Shaping a nanobody against a bacterial glutamyl-tRNA amidotransferase

A glutamine on one of the target's helices stands out at this site, where its polar side chain lies among leucine, methionine and glycine, with lysine and arginine nearby. The target is a bacterial glutamyl-tRNA amidotransferase, possibly just one domain of it, and the binder is a 126-residue nanobody. Every structure and every effect on binding described here is computed rather than measured.

Target sequence: MEAGRTDLSEKEEEELRIFEPDLPMEMDDEAIRQIVRKVIRDSGAESIRDLGKVMGPVMKELTGRADGKRVQMIVREELGG

Starting nanobody: QVQLQESGGGLVMTGGSLRLSCAVSGRTSSLDIVAWFRQAPGKEREFVSGMYWNGGSTYSADSVKDRFTISRDKTKNTVYLQMNSLKPEDTAVYYCAAIFDLDGIDRYDPNVYYYWGQGTQVTVSS

Predicted structure:
Amino acid sequence: MEAGRTDLSEKEEEELRIFEPDLPMEMDDEAIRQIVRKVIRDSGAESIRDLGKVMGPVMKELTGRADGKRVQMIVREELGG
Amino acid sequence: QVQLQESGGGLVMTGGSLRLSCAVSGRTSSLDIVAWFRQAPGKEREFVSGMYWNGGSTYSADSVKDRFTISRDKTKNTVYLQMNSLKPEDTAVYYCAAIFDLDGIDRYDPNVYYYWGQGTQVTVSS
Repeated sequence: MEAGRTDLSEKEEEELRIFEPDLPMEMDDEAIRQIVRKVIRDSGAESIRDLGKVMGPVMKELTGRADGKRVQMIVREELGG
Repeated sequence: QVQLQESGGGLVMTGGSLRLSCAVSGRTSSLDIVAWFRQAPGKEREFVSGMYWNGGSTYSADSVKDRFTISRDKTKNTVYLQMNSLKPEDTAVYYCAAIFDLDGIDRYDPNVYYYWGQGTQVTVSS
């Protein structure tokens, strides 16, 4: 039975535990904002036109610990948009 | 959270056709735009064609709008670029890219996109 949601194998369960129990799955907004501010400073981003050069490094650093749309909203706020 | 992988590139003669694929995976339900960009040697990345993920509306650069068609297979979460009547100047690495669209974003500007595939080479020989 290969319905992964209800009947996960031990391997799939181990992968879920690696991503969920041992690492925070969701960072709070302030932690995200600190990372965003660092990236904005380091990249020299000045406006929403620089969205990609901020979002790329931020999403790489977060490694799935925050929703991309939520992160984008925070980046827009920090860029003054 | 969103991963993009291009395929379908290769060598083709002038006048020929090629179909590129962009497999889209991860948290795709909120995605707004998937677009194709290309970068020729020594040039900046430029917009080719894009589409809205949910509504299916498409838009293309004037230079390719009569020759290239973007489409999507909803059952496979795959975006295609059908390229017809290829010319040597179409030679480039082709990238698919994705973004959540917001007011005030220039969807033609590669600098606003942040989900990118690794690229697939298209070479059009004379």

Residues are numbered sequentially along each chain, with no antibody numbering scheme. The glutamine is target Q72. It shares the helical part of the site with L51, G52, M55, M59, G68, K69 and R76, while I48 and R49 lie in a loop.

The nanobody meets this surface through CDR3. Its F100 rests against target G68 and K69, and its L102 against Q72. The backbones of F100 and D103 hydrogen-bond to target Q72 and R76, respectively. Further along, binder N111 pairs with the backbone of G52, V112 leans on L51, and Y114 lies across L51, G52, M55 and Q72. Each variant is made from, and compared with, the best design so far, called the parent.

The first variant is L31I, in CDR1, where the leucine has no lasting contact with the target. The mutation is predicted to be affinity-neutral. Isoleucine makes no lasting contact either, and exchanging similar hydrophobic side chains away from the interface probably gives the target little to sense. The parent is unchanged.

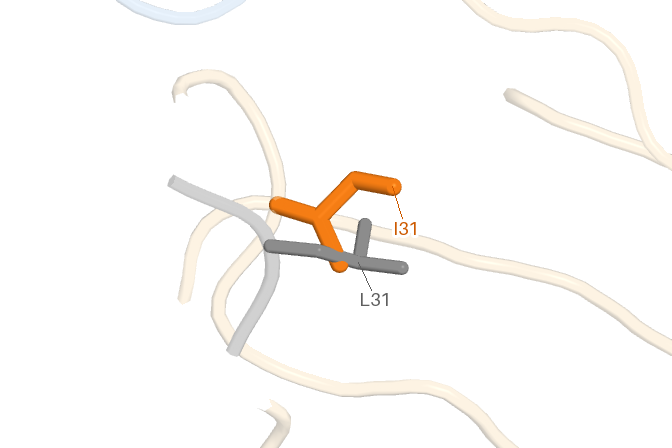
Close-up of L31I, with the old side chain gray and the new one orange; target residues, blue in these views, are too distant to appear here. Here and below, any dashes link polar atoms that lie close in one sampled model; the description keeps to bonds found in a majority of the models.

N111G removes the side chain from a CDR3 residue whose backbone hydrogen-bonds to that of target G52. Here the model leaves affinity about where it was. It cannot place this variant with confidence, however, so the fate of the hydrogen bond is unknown. The parent keeps its asparagine.

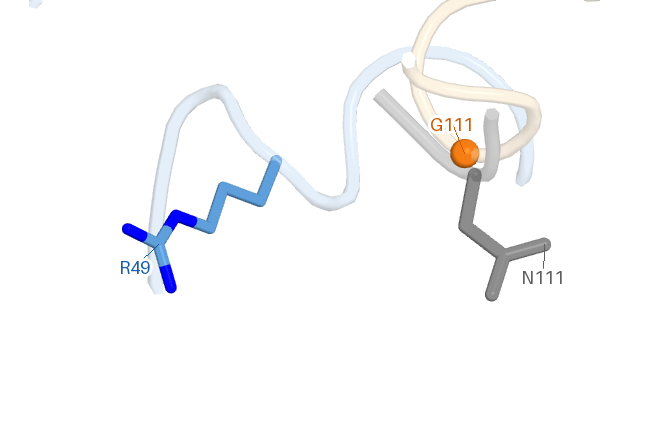
N111G, shown with target R49.

Y113V puts a small, branched side chain in place of a CDR3 tyrosine that only grazes target G52. The thing to know about this mutation is that it weakens the predicted interaction. No reliable pose emerges, and the tyrosine's faint contact does not explain the loss. The variant is set aside.

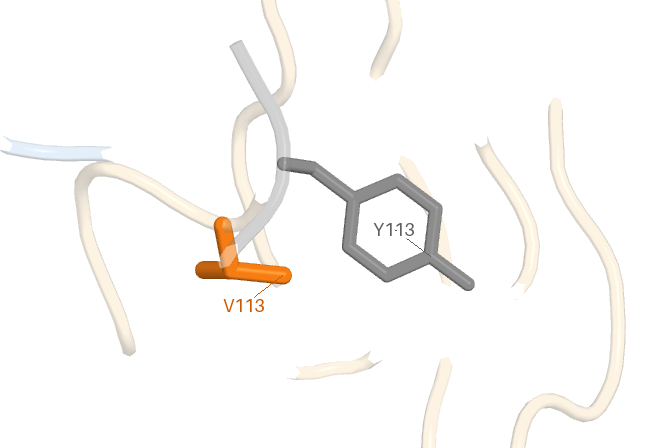
Y113V, with no target residue near enough to be drawn.

Y113L replaces the same tyrosine, at the edge of target G52, with a longer aliphatic side chain. It is classed as affinity-reducing in the prediction, and its pose is also uncertain. Since neither valine nor leucine substitutes for it, the tyrosine may help support the shape of CDR3. Y113 stays.

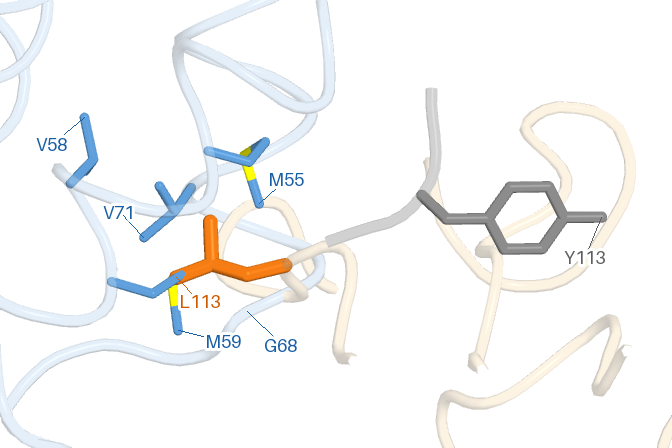
Y113L laid onto the parent's pose, with target M55, V58, M59, G68 and V71.

I99T introduces a hydroxyl near the start of CDR3, where isoleucine brushes target L51 and Q72. This lowers the computed affinity. The model offers no dependable placement, so any reason is tentative, but a smaller, more polar residue may fit poorly beside the hydrophobic L51 or support the loop less well. The parent retains I99.

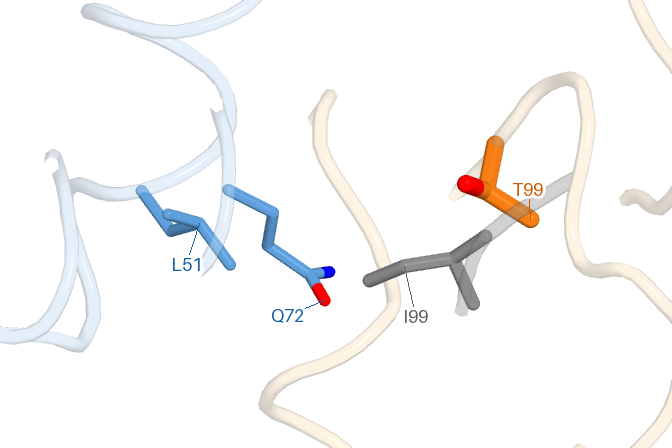
I99T, shown with target L51 and Q72.

L102V shortens the binder side chain that rests against target Q72. The mutation is expected to strengthen the interaction. Valine has no persistent target contact, and the hydrogen bond from the F100 backbone to Q72 also disappears, so the contacts do not account for the gain. A compact residue may simply let the loop settle more comfortably. The L102V design becomes the parent.

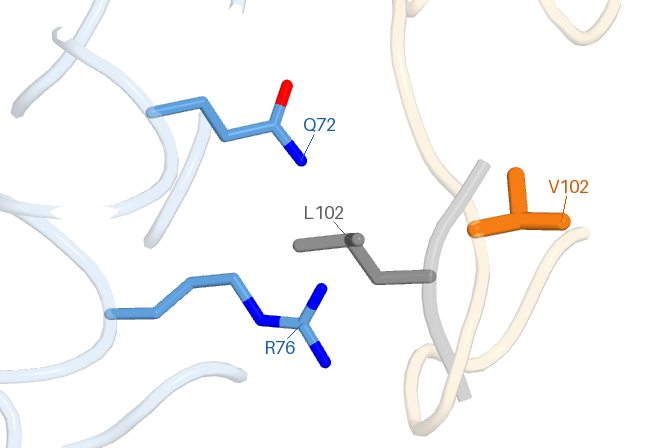
L102V, shown with target Q72 and R76.

I105Q exchanges a CDR3 isoleucine, which nestles against target I48, for a polar amide. The prediction marks it as affinity-reducing. The variant has no trustworthy pose, but two isoleucines make a natural hydrophobic pair, and glutamine would probably pay a price for shedding water there. I105 is kept.

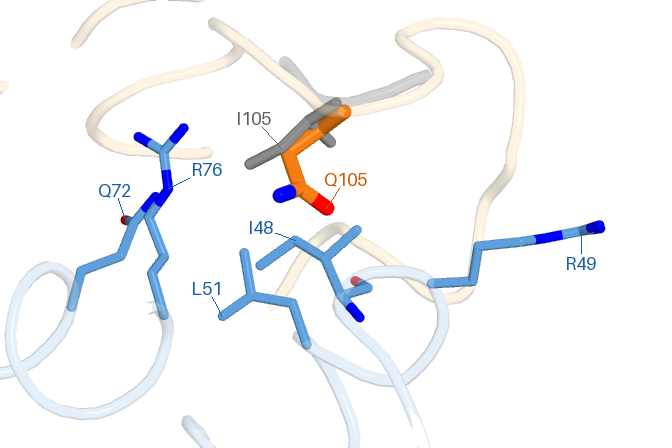
I105Q laid onto the parent's pose, with target I48, R49, L51, Q72 and R76.

N111T places a beta-branched side chain on the residue that pairs, backbone to backbone, with target G52. Its effect is to lower modelled affinity. Threonine keeps that bond and adds another to the backbone of target R49, so the contacts alone would suggest the opposite. Branching so close to the main chain may strain the loop by more than the new bond repays. The variant is dropped.

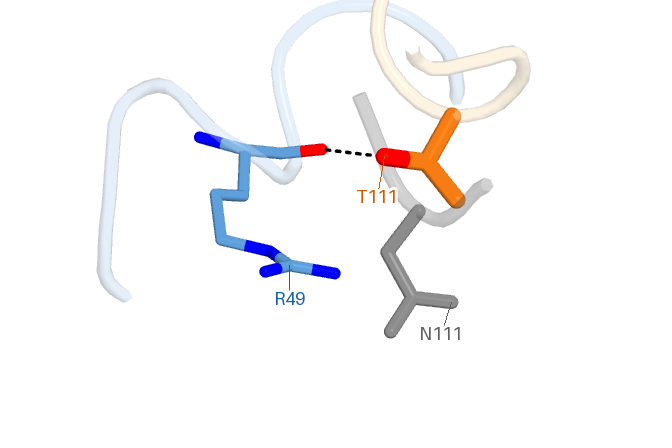
N111T, shown with target R49.

N111G now returns on the L102V parent, whose asparagine still makes the backbone bond to target G52. It leaves the predicted interaction essentially alone. This time the pose can be read, and glycine preserves the bond, as a main-chain interaction allows. Elsewhere, binder I105 gains contact with target R76 while binder V112 loses contact with R49. The parent stays as it is.

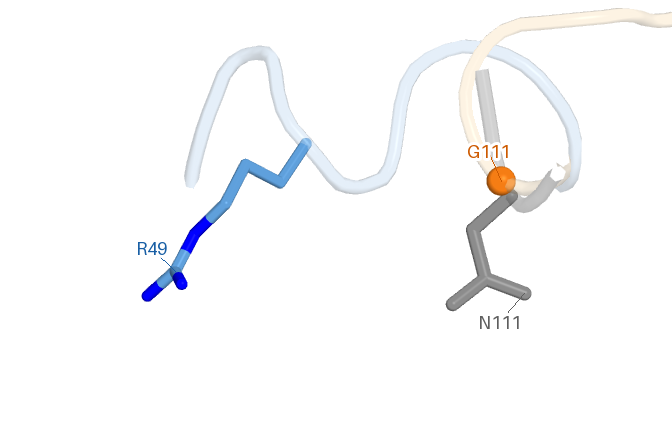
N111G in the L102V background, shown with target R49.

F100L replaces the aromatic ring lying against target G68 and K69 with a smaller, branched hydrocarbon. This mutation is predicted to be strongly affinity-enhancing. Leucine touches the same residues, which suggests that the difference lies in the quality of the fit. Glycine leaves the helix backbone exposed, and leucine may settle onto that surface more snugly than a broad, rigid ring can. The parent is now F100L/L102V.

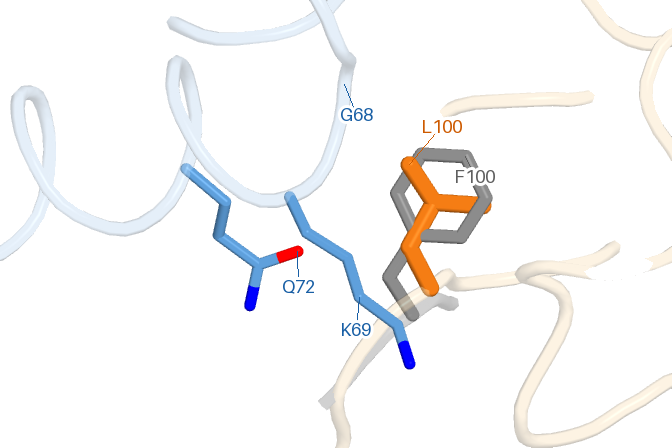
F100L, shown with target G68, K69 and Q72.

N111G is made again on this parent, where N111 remains paired with the backbone of target G52. Computed affinity is about the same. The bond survives with glycine, supporting the view that the asparagine side chain adds little, even though threonine is a poor replacement. With nothing gained, N111 is retained.

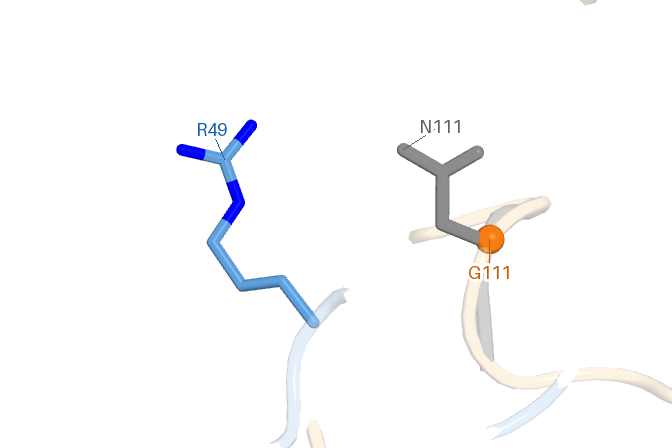
N111G with target R49, the F100L/L102V parent being laid onto the variant's pose.

Y115F removes the hydroxyl from a tyrosine at the end of CDR3 that lightly touches target M59. In the model, it strengthens the interaction with the target. Phenylalanine makes the same glancing contact, while binder Q1, in the framework, loses a hydrogen bond to the M59 backbone. These changes do not explain the improvement, although a wholly nonpolar ring may be better suited to the neighborhood of a methionine. The mutation is carried forward, giving F100L/L102V/Y115F.

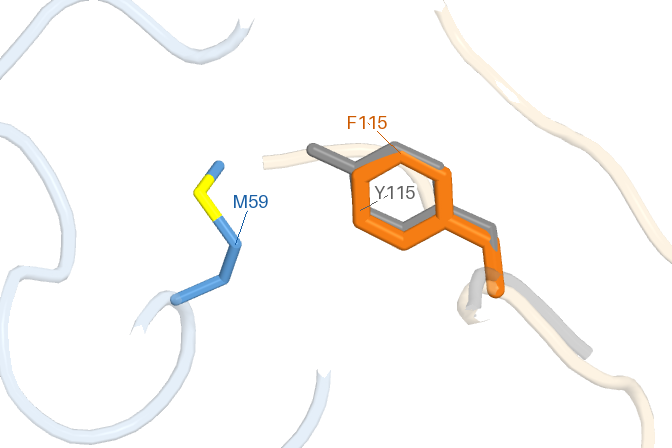
Y115F, shown with target M59.

F115V trades that ring, just within reach of target M59, for a short aliphatic side chain. The computed effect is affinity-reducing. Valine has no regular contact with the target. Taken with the tyrosine result, this suggests that position 115 benefits from a side chain that is both large and nonpolar. F115 remains.

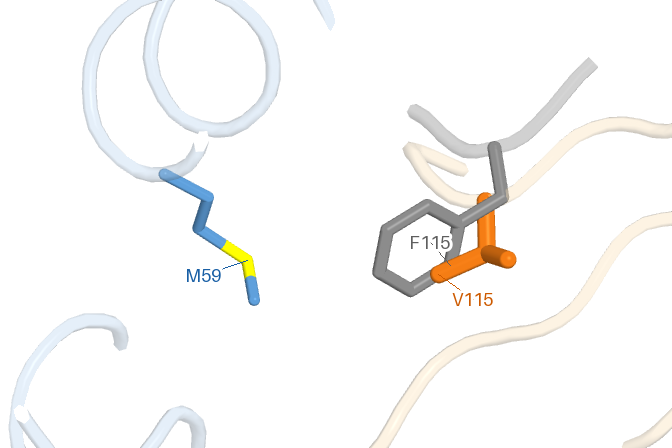
F115V, shown with target M59.

Y114S cuts back a tyrosine that, in the current parent, lies against target L51, M55 and Q72 and hydrogen-bonds to Q72. It lowers predicted affinity sharply. The model can no longer position the nanobody with confidence. Serine has a hydroxyl too, but it presumably can neither deliver it to the same place nor cover the hydrophobic surface of L51 and M55. The tyrosine is kept.

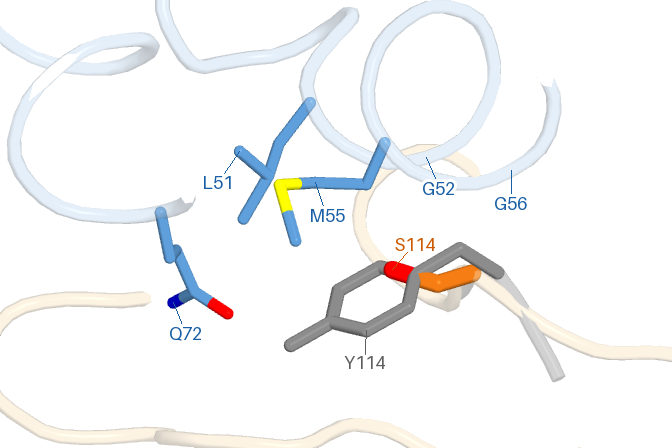
Y114S, shown with target L51, G52, M55, G56 and Q72.

V102F installs an aromatic ring where the parent's valine makes no sustained contact with the target. The interaction is expected to weaken. Phenylalanine finds no lasting partner either, so contacts offer no explanation. Valine outperforms both leucine and phenylalanine here, which fits a preference of the loop for a small or beta-branched residue. The parent keeps V102.

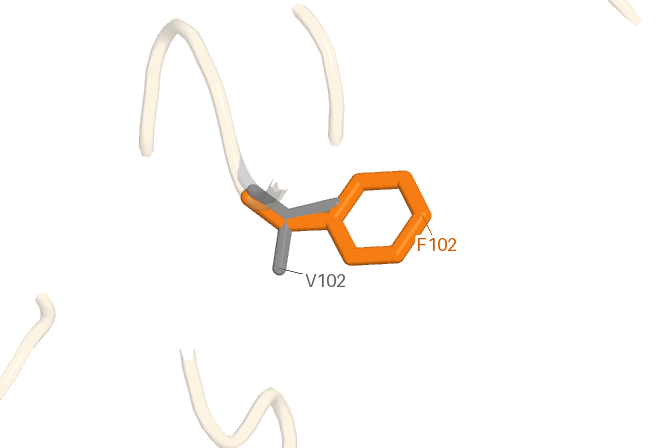
V102F, with no target residue near enough to be drawn.

Y114N substitutes an amide for the tyrosine that spans target L51 and M55 and hydrogen-bonds to Q72. The prediction is strongly affinity-reducing, and no dependable pose is found. Like serine, asparagine can form hydrogen bonds but is short and polar. The two results together suggest that this position needs the ring's bulk and reach, though they do not show how much the tyrosine hydroxyl contributes. Y114 stays.

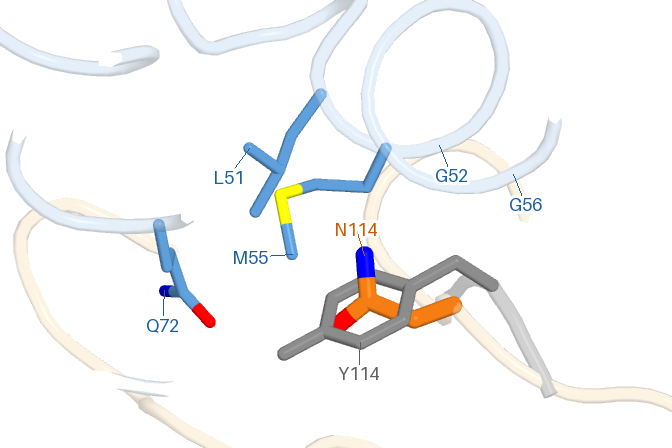
Y114N laid onto the parent's pose, with target L51, G52, M55, G56 and Q72.

D101G removes the acidic side chain of a CDR3 residue whose backbone hydrogen-bonds to target Q72 in this parent. Modelled affinity falls steeply. Glycine retains the bond, and binder I105 even gains contact with target L51, so the loss is not evident from the contacts. Aspartate may steady the loop or complement a site bearing lysine and arginine, whereas glycine adds flexibility and carries no charge. D101 is retained.

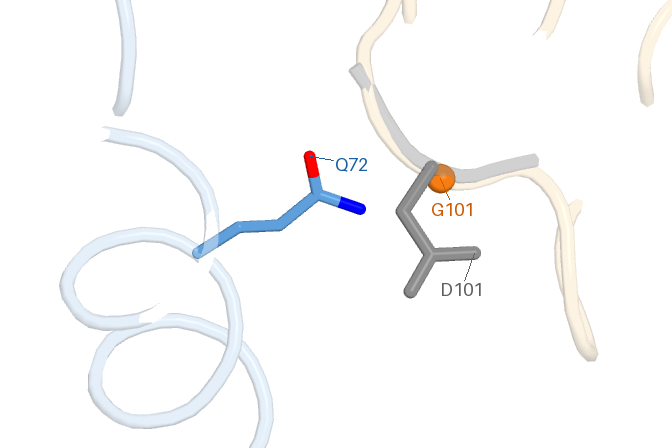
D101G, shown with target Q72.

L100V shortens the leucine that sits against target G68 in the current parent. The mutation greatly weakens the predicted interaction. Valine touches K69 in place of G68, and its backbone hydrogen-bonds to Q72. Binder D109 gains a salt bridge to target R49, while binder Y114 gains contact with G52 but stops packing against Q72. Valine is probably too short to fill leucine's place, so the interface shifts and the new polar bonds fail to compensate. The parent keeps L100.

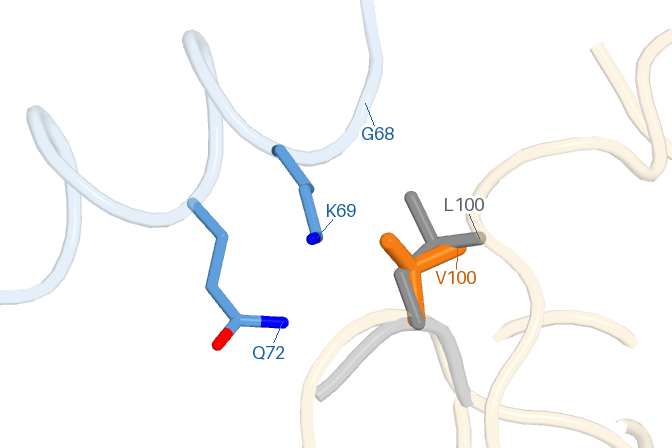
L100V with target G68, K69 and Q72, the parent being laid onto the variant's pose.

The best design overall is F100L/L102V/Y115F. It is predicted to bind far better than the starting nanobody, and its modelled interface carries moderate confidence.

Final nanobody: QVQLQESGGGLVMTGGSLRLSCAVSGRTSSLDIVAWFRQAPGKEREFVSGMYWNGGSTYSADSVKDRFTISRDKTKNTVYLQMNSLKPEDTAVYYCAAILDVDGIDRYDPNVYYFWGQGTQVTVSS

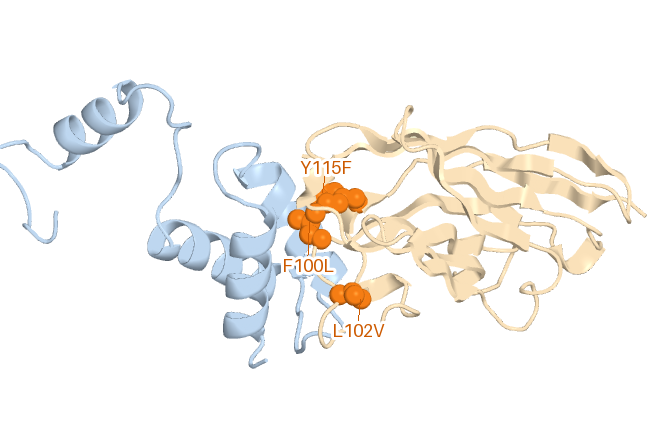
The final complex, with the target pale blue, the binder pale orange and the side chains that differ from the start as orange spheres.

For this target, the predictions favor well-fitted nonpolar side chains supported by backbone hydrogen bonds. Binder position 114 wants tyrosine, covering target L51 and M55 and bonding to Q72. Position 100 wants leucine against G68, where phenylalanine seems too bulky and valine too short. Binder I105 supplies hydrophobic contact with target I48 and R76, and V112 with R49 and L51. The backbones of binder D101, D103 and N111 hold target Q72, R76 and G52, respectively. Around this core, the model prefers valine at 102 and phenylalanine at 115, and it favors keeping I99, D101 and Y113.

The changes to avoid, according to the predictions, are short polar residues at 114, polar replacements at 99 and 105, and smaller aliphatic residues at 113 and 115. Larger side chains at 102 and glycine at 101 are also disfavored, and position 111 accepts asparagine or glycine more readily than threonine. An added hydrogen bond or salt bridge is not enough to recommend a mutation, because the computed gains at this site appear to come from better fit.